Engineer: How does a binder cover a site where greasy side chains lie among charged ones, across helices and loops? The target is an SRPBCC domain-containing protein from the Terrabacteria group, and the minibinder has 79 residues.

Target sequence: MKDWREFRLRVFVDRSQEAVFSAWVRSGELERWFLTKAEYYDKEGKPLDPAESAVRGCTYRWEWVEGTIEKGSILTSDGFGSLAFSFGDGCTVALTLARLDGRTAIELLQSHVMTDVDRRERFYVDCLQGWTFYLANLKSVLEGGLDLREKEPVGAHLVNV

Starting binder sequence: SEEYKEELEEALEYLKENLEEVYEEVEDLLDDGYKPKFVPLGEDSGILFIFLVNDKYAVYIMVNFDDGDYKISKPKSRR

The predicted pose of the binder on its target:
Amino acid sequence: MKDWREFRLRVFVDRSQEAVFSAWVRSGELERWFLTKAEYYDKEGKPLDPAESAVRGCTYRWEWVEGTIEKGSILTSDGFGSLAFSFGDGCTVALTLARLDGRTAIELLQSHVMTDVDRRERFYVDCLQGWTFYLANLKSVLEGGLDLREKEPVGAHLVNV
Amino acid sequence: SEEYKEELEEALEYLKENLEEVYEEVEDLLDDGYKPKFVPLGEDSGILFIFLVNDKYAVYIMVNFDDGDYKISKPKSRR
């Protein structure tokens, strides 16, 4: 039976764990694969430099190419392989990195997929599809590949499947 | 390269059994000289992601097996 309250994704990246972790916690890195504009703020609300790593208690403002804006907090971080942040209305996203077979494995768990029963299935599917695309784009960009995002959105977002 | 050949063959087998129209689209790309650069690793989420490249272009295919929705990207220039 599918659990509509959470989902897991896993991808492998042929780069160091440090490079992969940095891609999530540095706003300059997020803009290379995930966001049009990324900002992290410290606990006092001061913007971090784009190369500075966000830690527990930092907040974020994330803006995608289509203009969607998300704000939230870094809930936990060990600085090298474990990161969790608030996402959407009441969700938590947790990332776990590990070295496997000479590659870095990323496990993403999105939990507490909120909304009432009638809406959680659509939200679940939208998030699952979105994270699948962006995790693949993270792999593509980091491995020296190609940014898969559309340069000019033409109506629907690339990951509107 | 021969990388991901087994993973691609498994994905194609699953597509042929469950979403033949997507299978045919992927086979057409392979016939046009596209090769897998990577294919889904690790997570059994009901989403399939296949990334194919040739000398000039890259294409991705993403499939949701729960509802049969899919996307085949427009070819994107690699240069």

Analyst: It has to bury nonpolar surface without stranding charges away from water. All structures and effects here are computed, not determined by experiment. Each design makes substitutions in the template, meaning the best binder so far, and is compared with it.

Engineer: Is arginine in place of Met62 enhancing, neutral or detrimental for predicted affinity?

Analyst: Strongly detrimental. Met62, on the binder's third strand, rests against the target's Thr132, while the arginine design has no reliable bound arrangement. Burying a charge there is probably too costly.

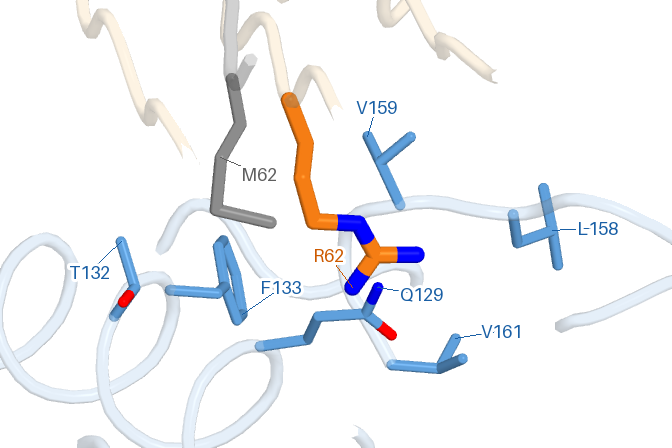
Arginine (orange) in place of Met62 (gray), with target residues in blue, including Gln129, Thr132 and Phe133. Here and below, any dashes link polar atoms that lie close in one sampled model; the text goes by what most predictions agree on, which may be fewer bonds.

Engineer: Would arginine in place of Lys76 help or hurt?

Analyst: It is predicted to hurt. This loop lysine lies against the target's Leu146 and Leu148 and hydrogen-bonds to its Arg149 backbone. Arginine trades the packing for more backbone bonds and a salt bridge to target Glu150, and new packing appears elsewhere. Those gains may not repay the lost leucine contacts.

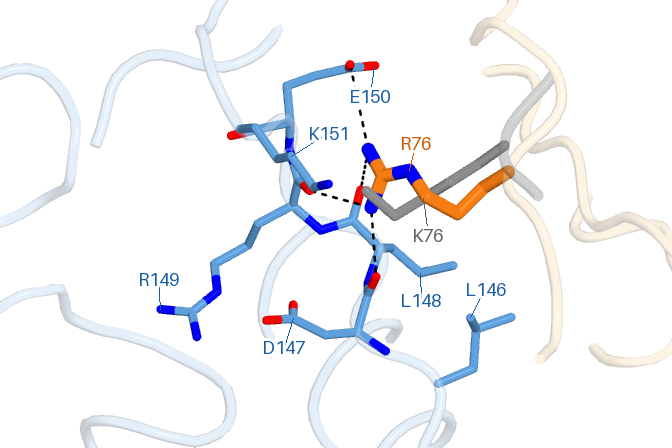
Arginine in place of Lys76, beside the target stretch from Leu146 to Lys151.

Engineer: With lysine in place of Phe38, which way does binding move?

Analyst: Sharply downward, in the prediction. On the first strand, Phe38 covers the target's Ala136 and Lys139. With lysine, no dependable complex emerges, plausibly because a broad nonpolar face gives way to a positive charge beside another.

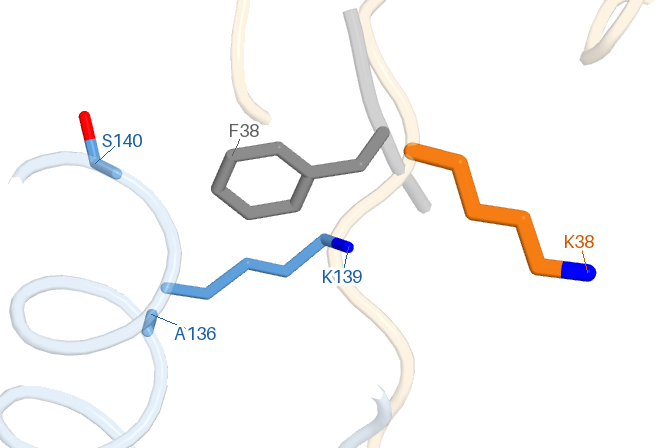
Lysine in place of Phe38, near target Ala136, Lys139 and Ser140.

Engineer: How would you classify glycine in place of Leu41?

Analyst: Detrimental to modelled affinity. The loop leucine leans on the target's Phe12, whereas glycine, lacking a side chain, keeps no lasting contact. It may also loosen the loop.

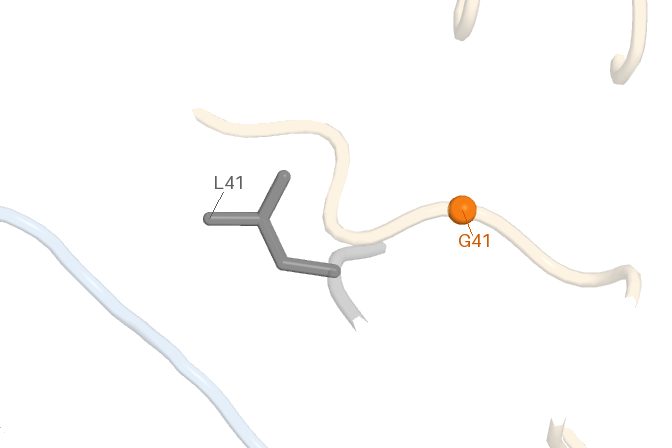
Glycine in place of Leu41, with the old binder overlaid on the new pose and no target residue close enough to draw.

Engineer: Does tyrosine in place of Phe49 help or hurt?

Analyst: It is expected to hurt badly. Phe49, on the second strand, nestles among the target's Thr132, Phe133 and Ala136. Tyrosine adds only a hydroxyl, yet the binder's placement becomes uncertain. That helical surface probably offers the hydroxyl neither room nor a well-placed partner.

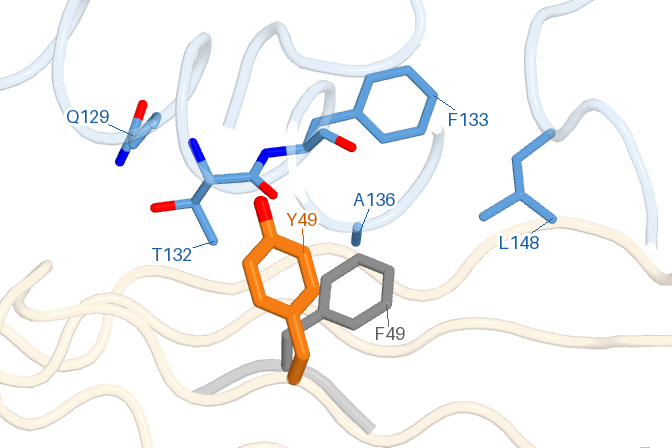
Tyrosine in place of Phe49, overlaid on the earlier pose near target Thr132, Phe133 and Ala136.

Engineer: For alanine in place of Gly42, what is the direction of any change?

Analyst: There is no clear change in predicted binding. The loop glycine has no persistent contact, and alanine only grazes the target's Leu9. Binder Ser45 also settles against target Leu128, without evident benefit. The starting design remains the template.

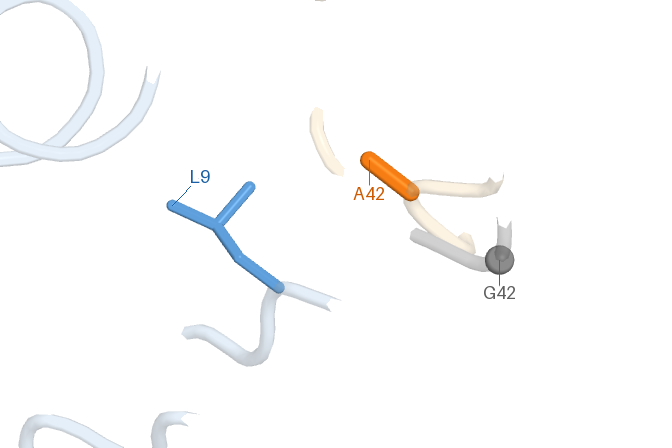
Alanine in place of Gly42 near target Leu9, with the old binder overlaid on the new pose.

Engineer: Classify glutamate in place of Ser45 together with serine in place of Asp69.

Analyst: Enhancing for computed affinity, so both enter the template. Ser45 only brushes the target, whereas the longer glutamate hydrogen-bonds to the target's Arg8 backbone and Tyr124 and lies along its Leu128. On the fourth strand, Ser69 meets target Leu158, where aspartate has no stable contact. Either substitution, or both, could supply the gain.

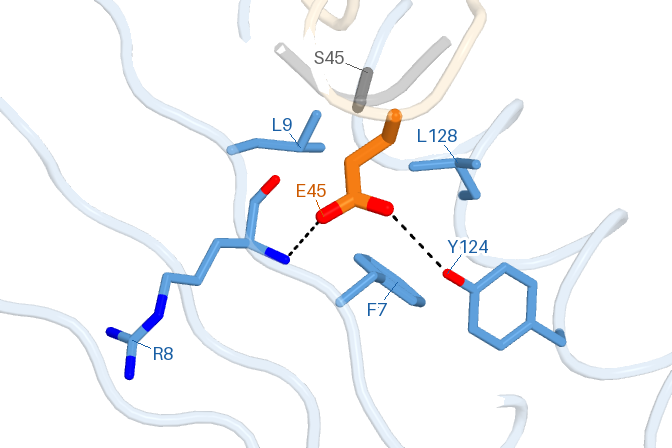
Glutamate in place of Ser45, with target Arg8, Tyr124 and Leu128.

Engineer: Would leucine in place of Phe51 help or hurt?

Analyst: Help, by the prediction, and it joins the template. Both side chains reach from the second strand to the target's Leu148, so the contacts alone don't explain the gain. The smaller leucine may fit more comfortably.

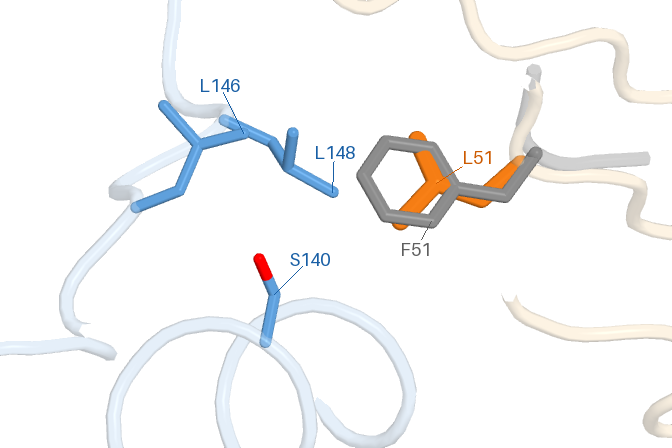
Leucine in place of Phe51, with target Ser140, Leu146 and Leu148.

Engineer: Which way does binding go with glutamate in place of Leu51?

Analyst: Predicted binding falls steeply. Leucine gives the target's Leu148 a nonpolar partner, and with glutamate no convincing complex forms. A carboxylate there would presumably shed water without compensation.

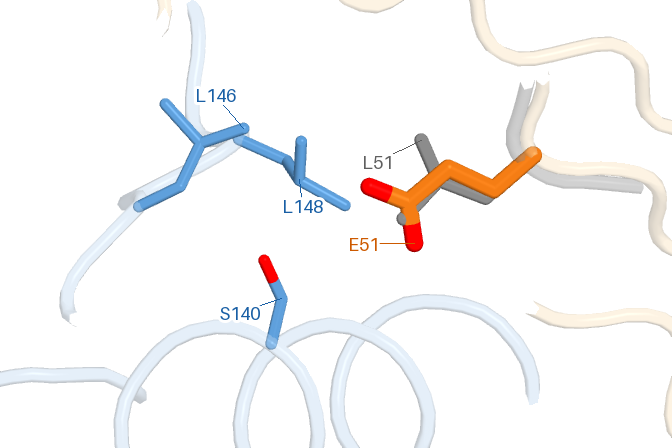
Glutamate in place of Leu51, overlaid on the earlier pose near target Ser140, Leu146 and Leu148.

Engineer: Is valine in place of Met62, with serine in place of Asp67, enhancing, neutral or detrimental?

Analyst: Highly detrimental, as modelled. In the template, Met62 contacts target Thr132 and Leu158, and Asp67 skims target Asn160. Neither replacement holds a contact. The binder shifts, gaining a salt bridge from Lys37 to target Glu143 but losing the backbone hydrogen bond between Tyr70 and target Val159. Valine may be too short, though the two effects can't be separated.

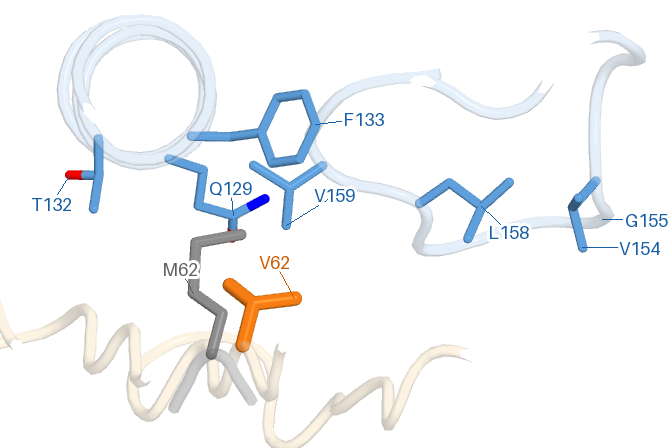
Valine in place of Met62, with target Thr132, Phe133 and Leu158.

Engineer: Would histidine in place of Leu51, plus arginine in place of Lys71, help or hurt?

Analyst: The pair is predicted to hurt greatly. Leu51 meets target Leu148, while Lys71 forms a salt bridge with target Glu150 and lies against target Leu158. The altered binder can't be placed with confidence, and this design alone doesn't show which substitution is responsible.

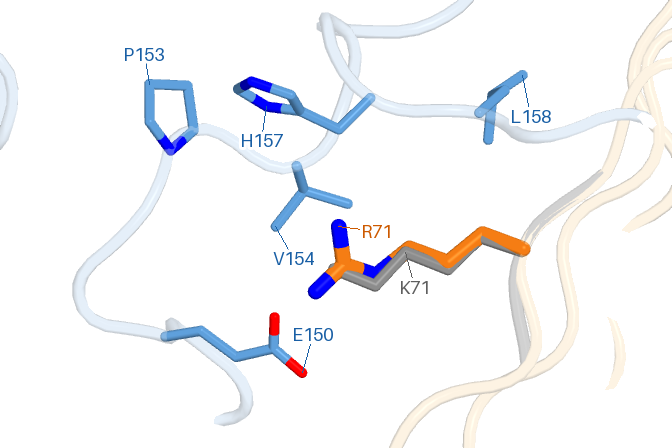
Arginine in place of Lys71, overlaid on the earlier pose near target Glu150, Val154 and Leu158.

Engineer: And the direction for arginine in place of Lys71 alone?

Analyst: Downward for computed binding, though less severely. Arginine only grazes the target's Glu150 and Val154, giving up lysine's salt bridge and packing, and binder Tyr70 and Lys76 lose bonds to the target backbone. The charge is unchanged, so shape seems to matter. The milder loss suggests that the polar histidine contributes to the pair's result.

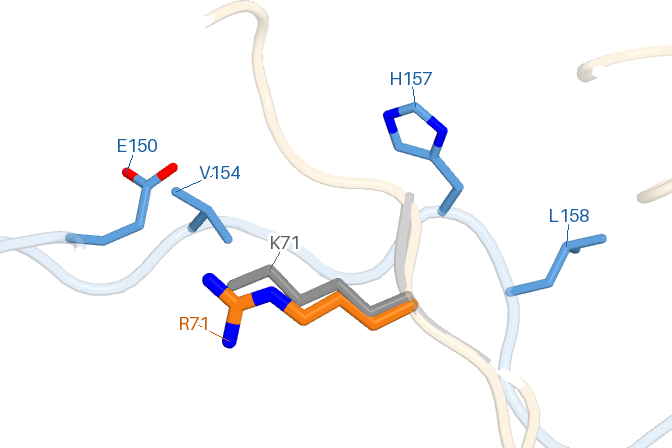
Arginine in place of Lys71, with target Glu150, Val154, His157 and Leu158.

Engineer: How does alanine in place of Glu3 classify?

Analyst: Neutral for predicted affinity, so the template keeps glutamate. Its salt bridge to target Arg103 disappears, as does the packing of Lys76 against target Asp147. Salt bridges can be worth little when water competes for both partners.

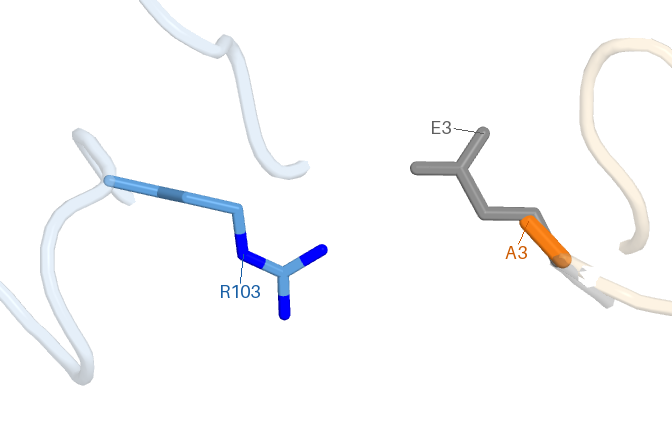
Alanine in place of Glu3, with target Arg103.

Engineer: Does glutamate in place of Ile47 help or hurt?

Analyst: It hurts modelled binding severely. From the second strand, Ile47 fits against the target's Leu128, Gln129 and Thr132. Glutamate leaves no trustworthy pose, probably because it brings charge into a closely packed patch.

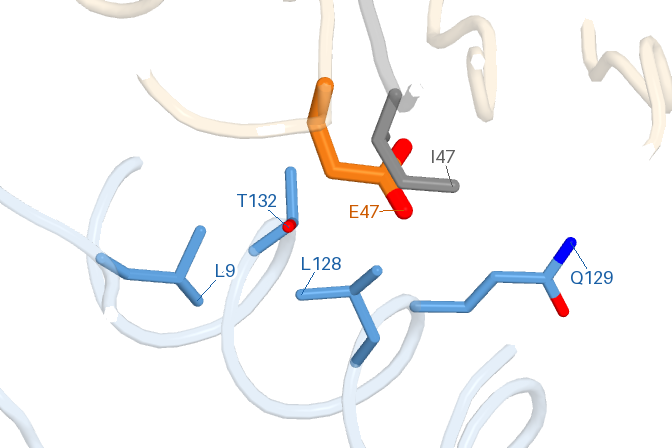
Glutamate in place of Ile47, with target Leu9, Leu128, Gln129 and Thr132.

Engineer: Where does binding move with glutamine in place of Met62?

Analyst: It is predicted to weaken. Glutamine exchanges contacts with target Thr132 and Leu158 for a hydrogen bond to the target's Gln129 backbone and contact with its Phe133. Binder Glu45 and Tyr70 each lose a hydrogen bond. Taken with arginine and valine, this suggests a preference for a long, flexible, nonpolar side chain.

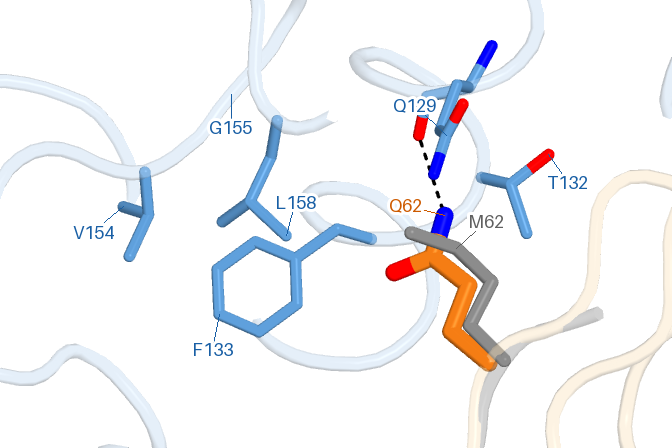
Glutamine in place of Met62, with target Gln129, Thr132, Phe133 and Leu158.

Engineer: Classify the effect of histidine in place of Tyr60.

Analyst: Very detrimental to expected affinity. Both rings reach the target's Phe133 from the third strand. Elsewhere, binder Tyr4 gains a hydrogen bond to target Lys139, while Tyr70 loses its backbone bond and Lys76 some packing. These changes don't clearly explain so large a drop, but a smaller, more polar ring may cover Phe133 less well.

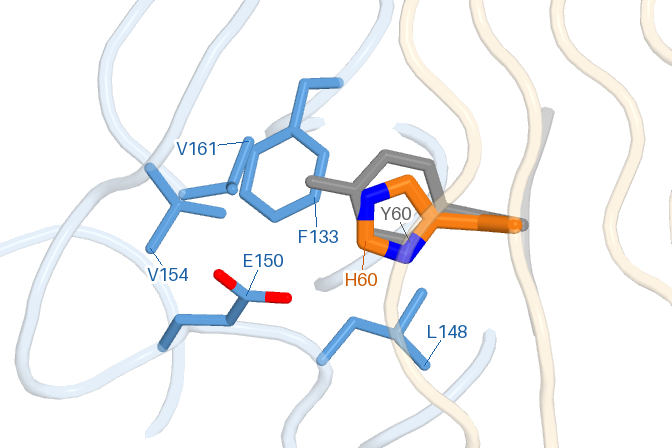
Histidine in place of Tyr60, with target Phe133, Leu148 and Glu150.

Engineer: Would tyrosine in place of Ile47 help or hurt?

Analyst: Hurt, according to the prediction. Tyrosine keeps the contacts with target Leu128 and Thr132 but loses Gln129, and binder Tyr70 and Lys76 lose bonds to the target backbone. Bulk appears better tolerated here than charge, though isoleucine outperforms both.

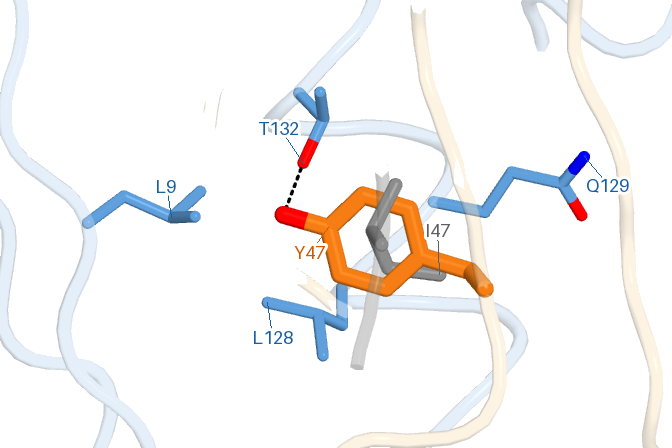
Tyrosine in place of Ile47, with target Leu9, Leu128, Gln129 and Thr132.

Engineer: For tyrosine in place of Asp67, which way does binding change?

Analyst: Upward: predicted binding improves, and the template takes the substitution. Aspartate scarcely reaches target Asn160, whereas tyrosine lies over the target's Val125 and Asp126 and hydrogen-bonds to the latter. Binder Asp66 also meets that valine. A ring tipped with a hydroxyl seems to suit this mixed patch. Meanwhile Met62 leaves target Leu158, and the bonds from Glu45 to target Tyr124 and Tyr70 to target Val159 disappear, so neither bond looks essential.

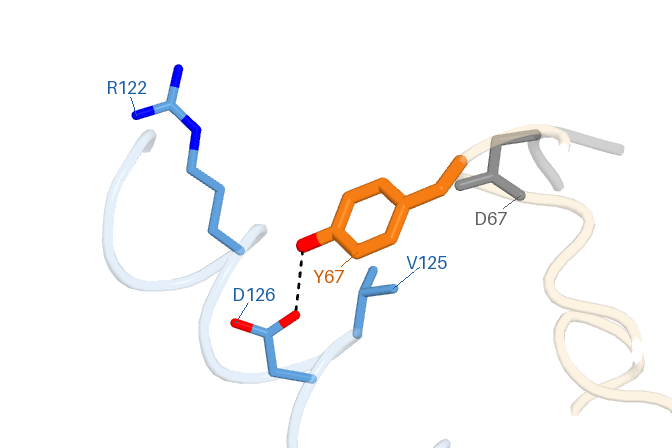
Tyrosine in place of Asp67, with target Arg122, Val125 and Asp126.

Engineer: Which design is best overall?

Analyst: The one carrying Glu45, Leu51, Tyr67 and Ser69. It is predicted to bind far better than the start, with a confidently modelled interface.

Its sequence: SEEYKEELEEALEYLKENLEEVYEEVEDLLDDGYKPKFVPLGEDEGILFILLVNDKYAVYIMVNFDYGSYKISKPKSRR

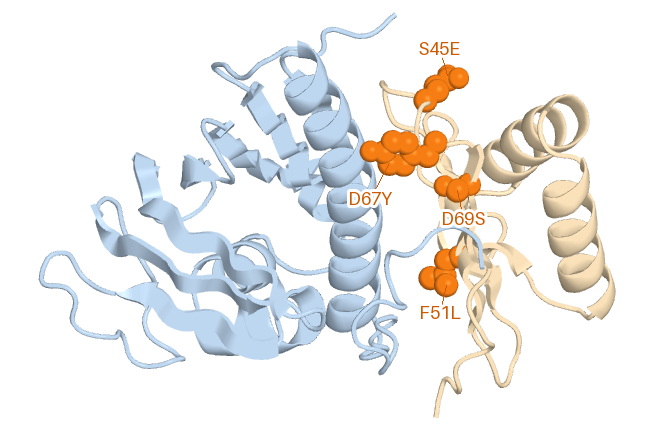
The final complex, with the target pale blue, the binder pale orange and side chains that differ from the start as orange spheres.

Engineer: What does this target want from a binder?

Analyst: The predictions favor uncharged, largely nonpolar strands against the target's helical surface from Leu128 to Lys139 and its loop residue Leu148. On the binder, that means phenylalanine at 38 and 49, isoleucine at 47, leucine at 51, tyrosine at 60 and a flexible methionine at 62.

Around that core, they favor side chains that combine packing with polar bonds: tyrosine at 67, and lysine over arginine at 71 and 76. Glu45 and Ser69 are supported as a pair, and leucine is preferred to glycine at 41, while positions 3 and 42 tolerate alanine.

They disfavor charge at 38, 47, 51 or 62, tyrosine at 47 or 49, and histidine at 60. They also caution against trading nonpolar packing for extra hydrogen bonds, as at 62 and 76.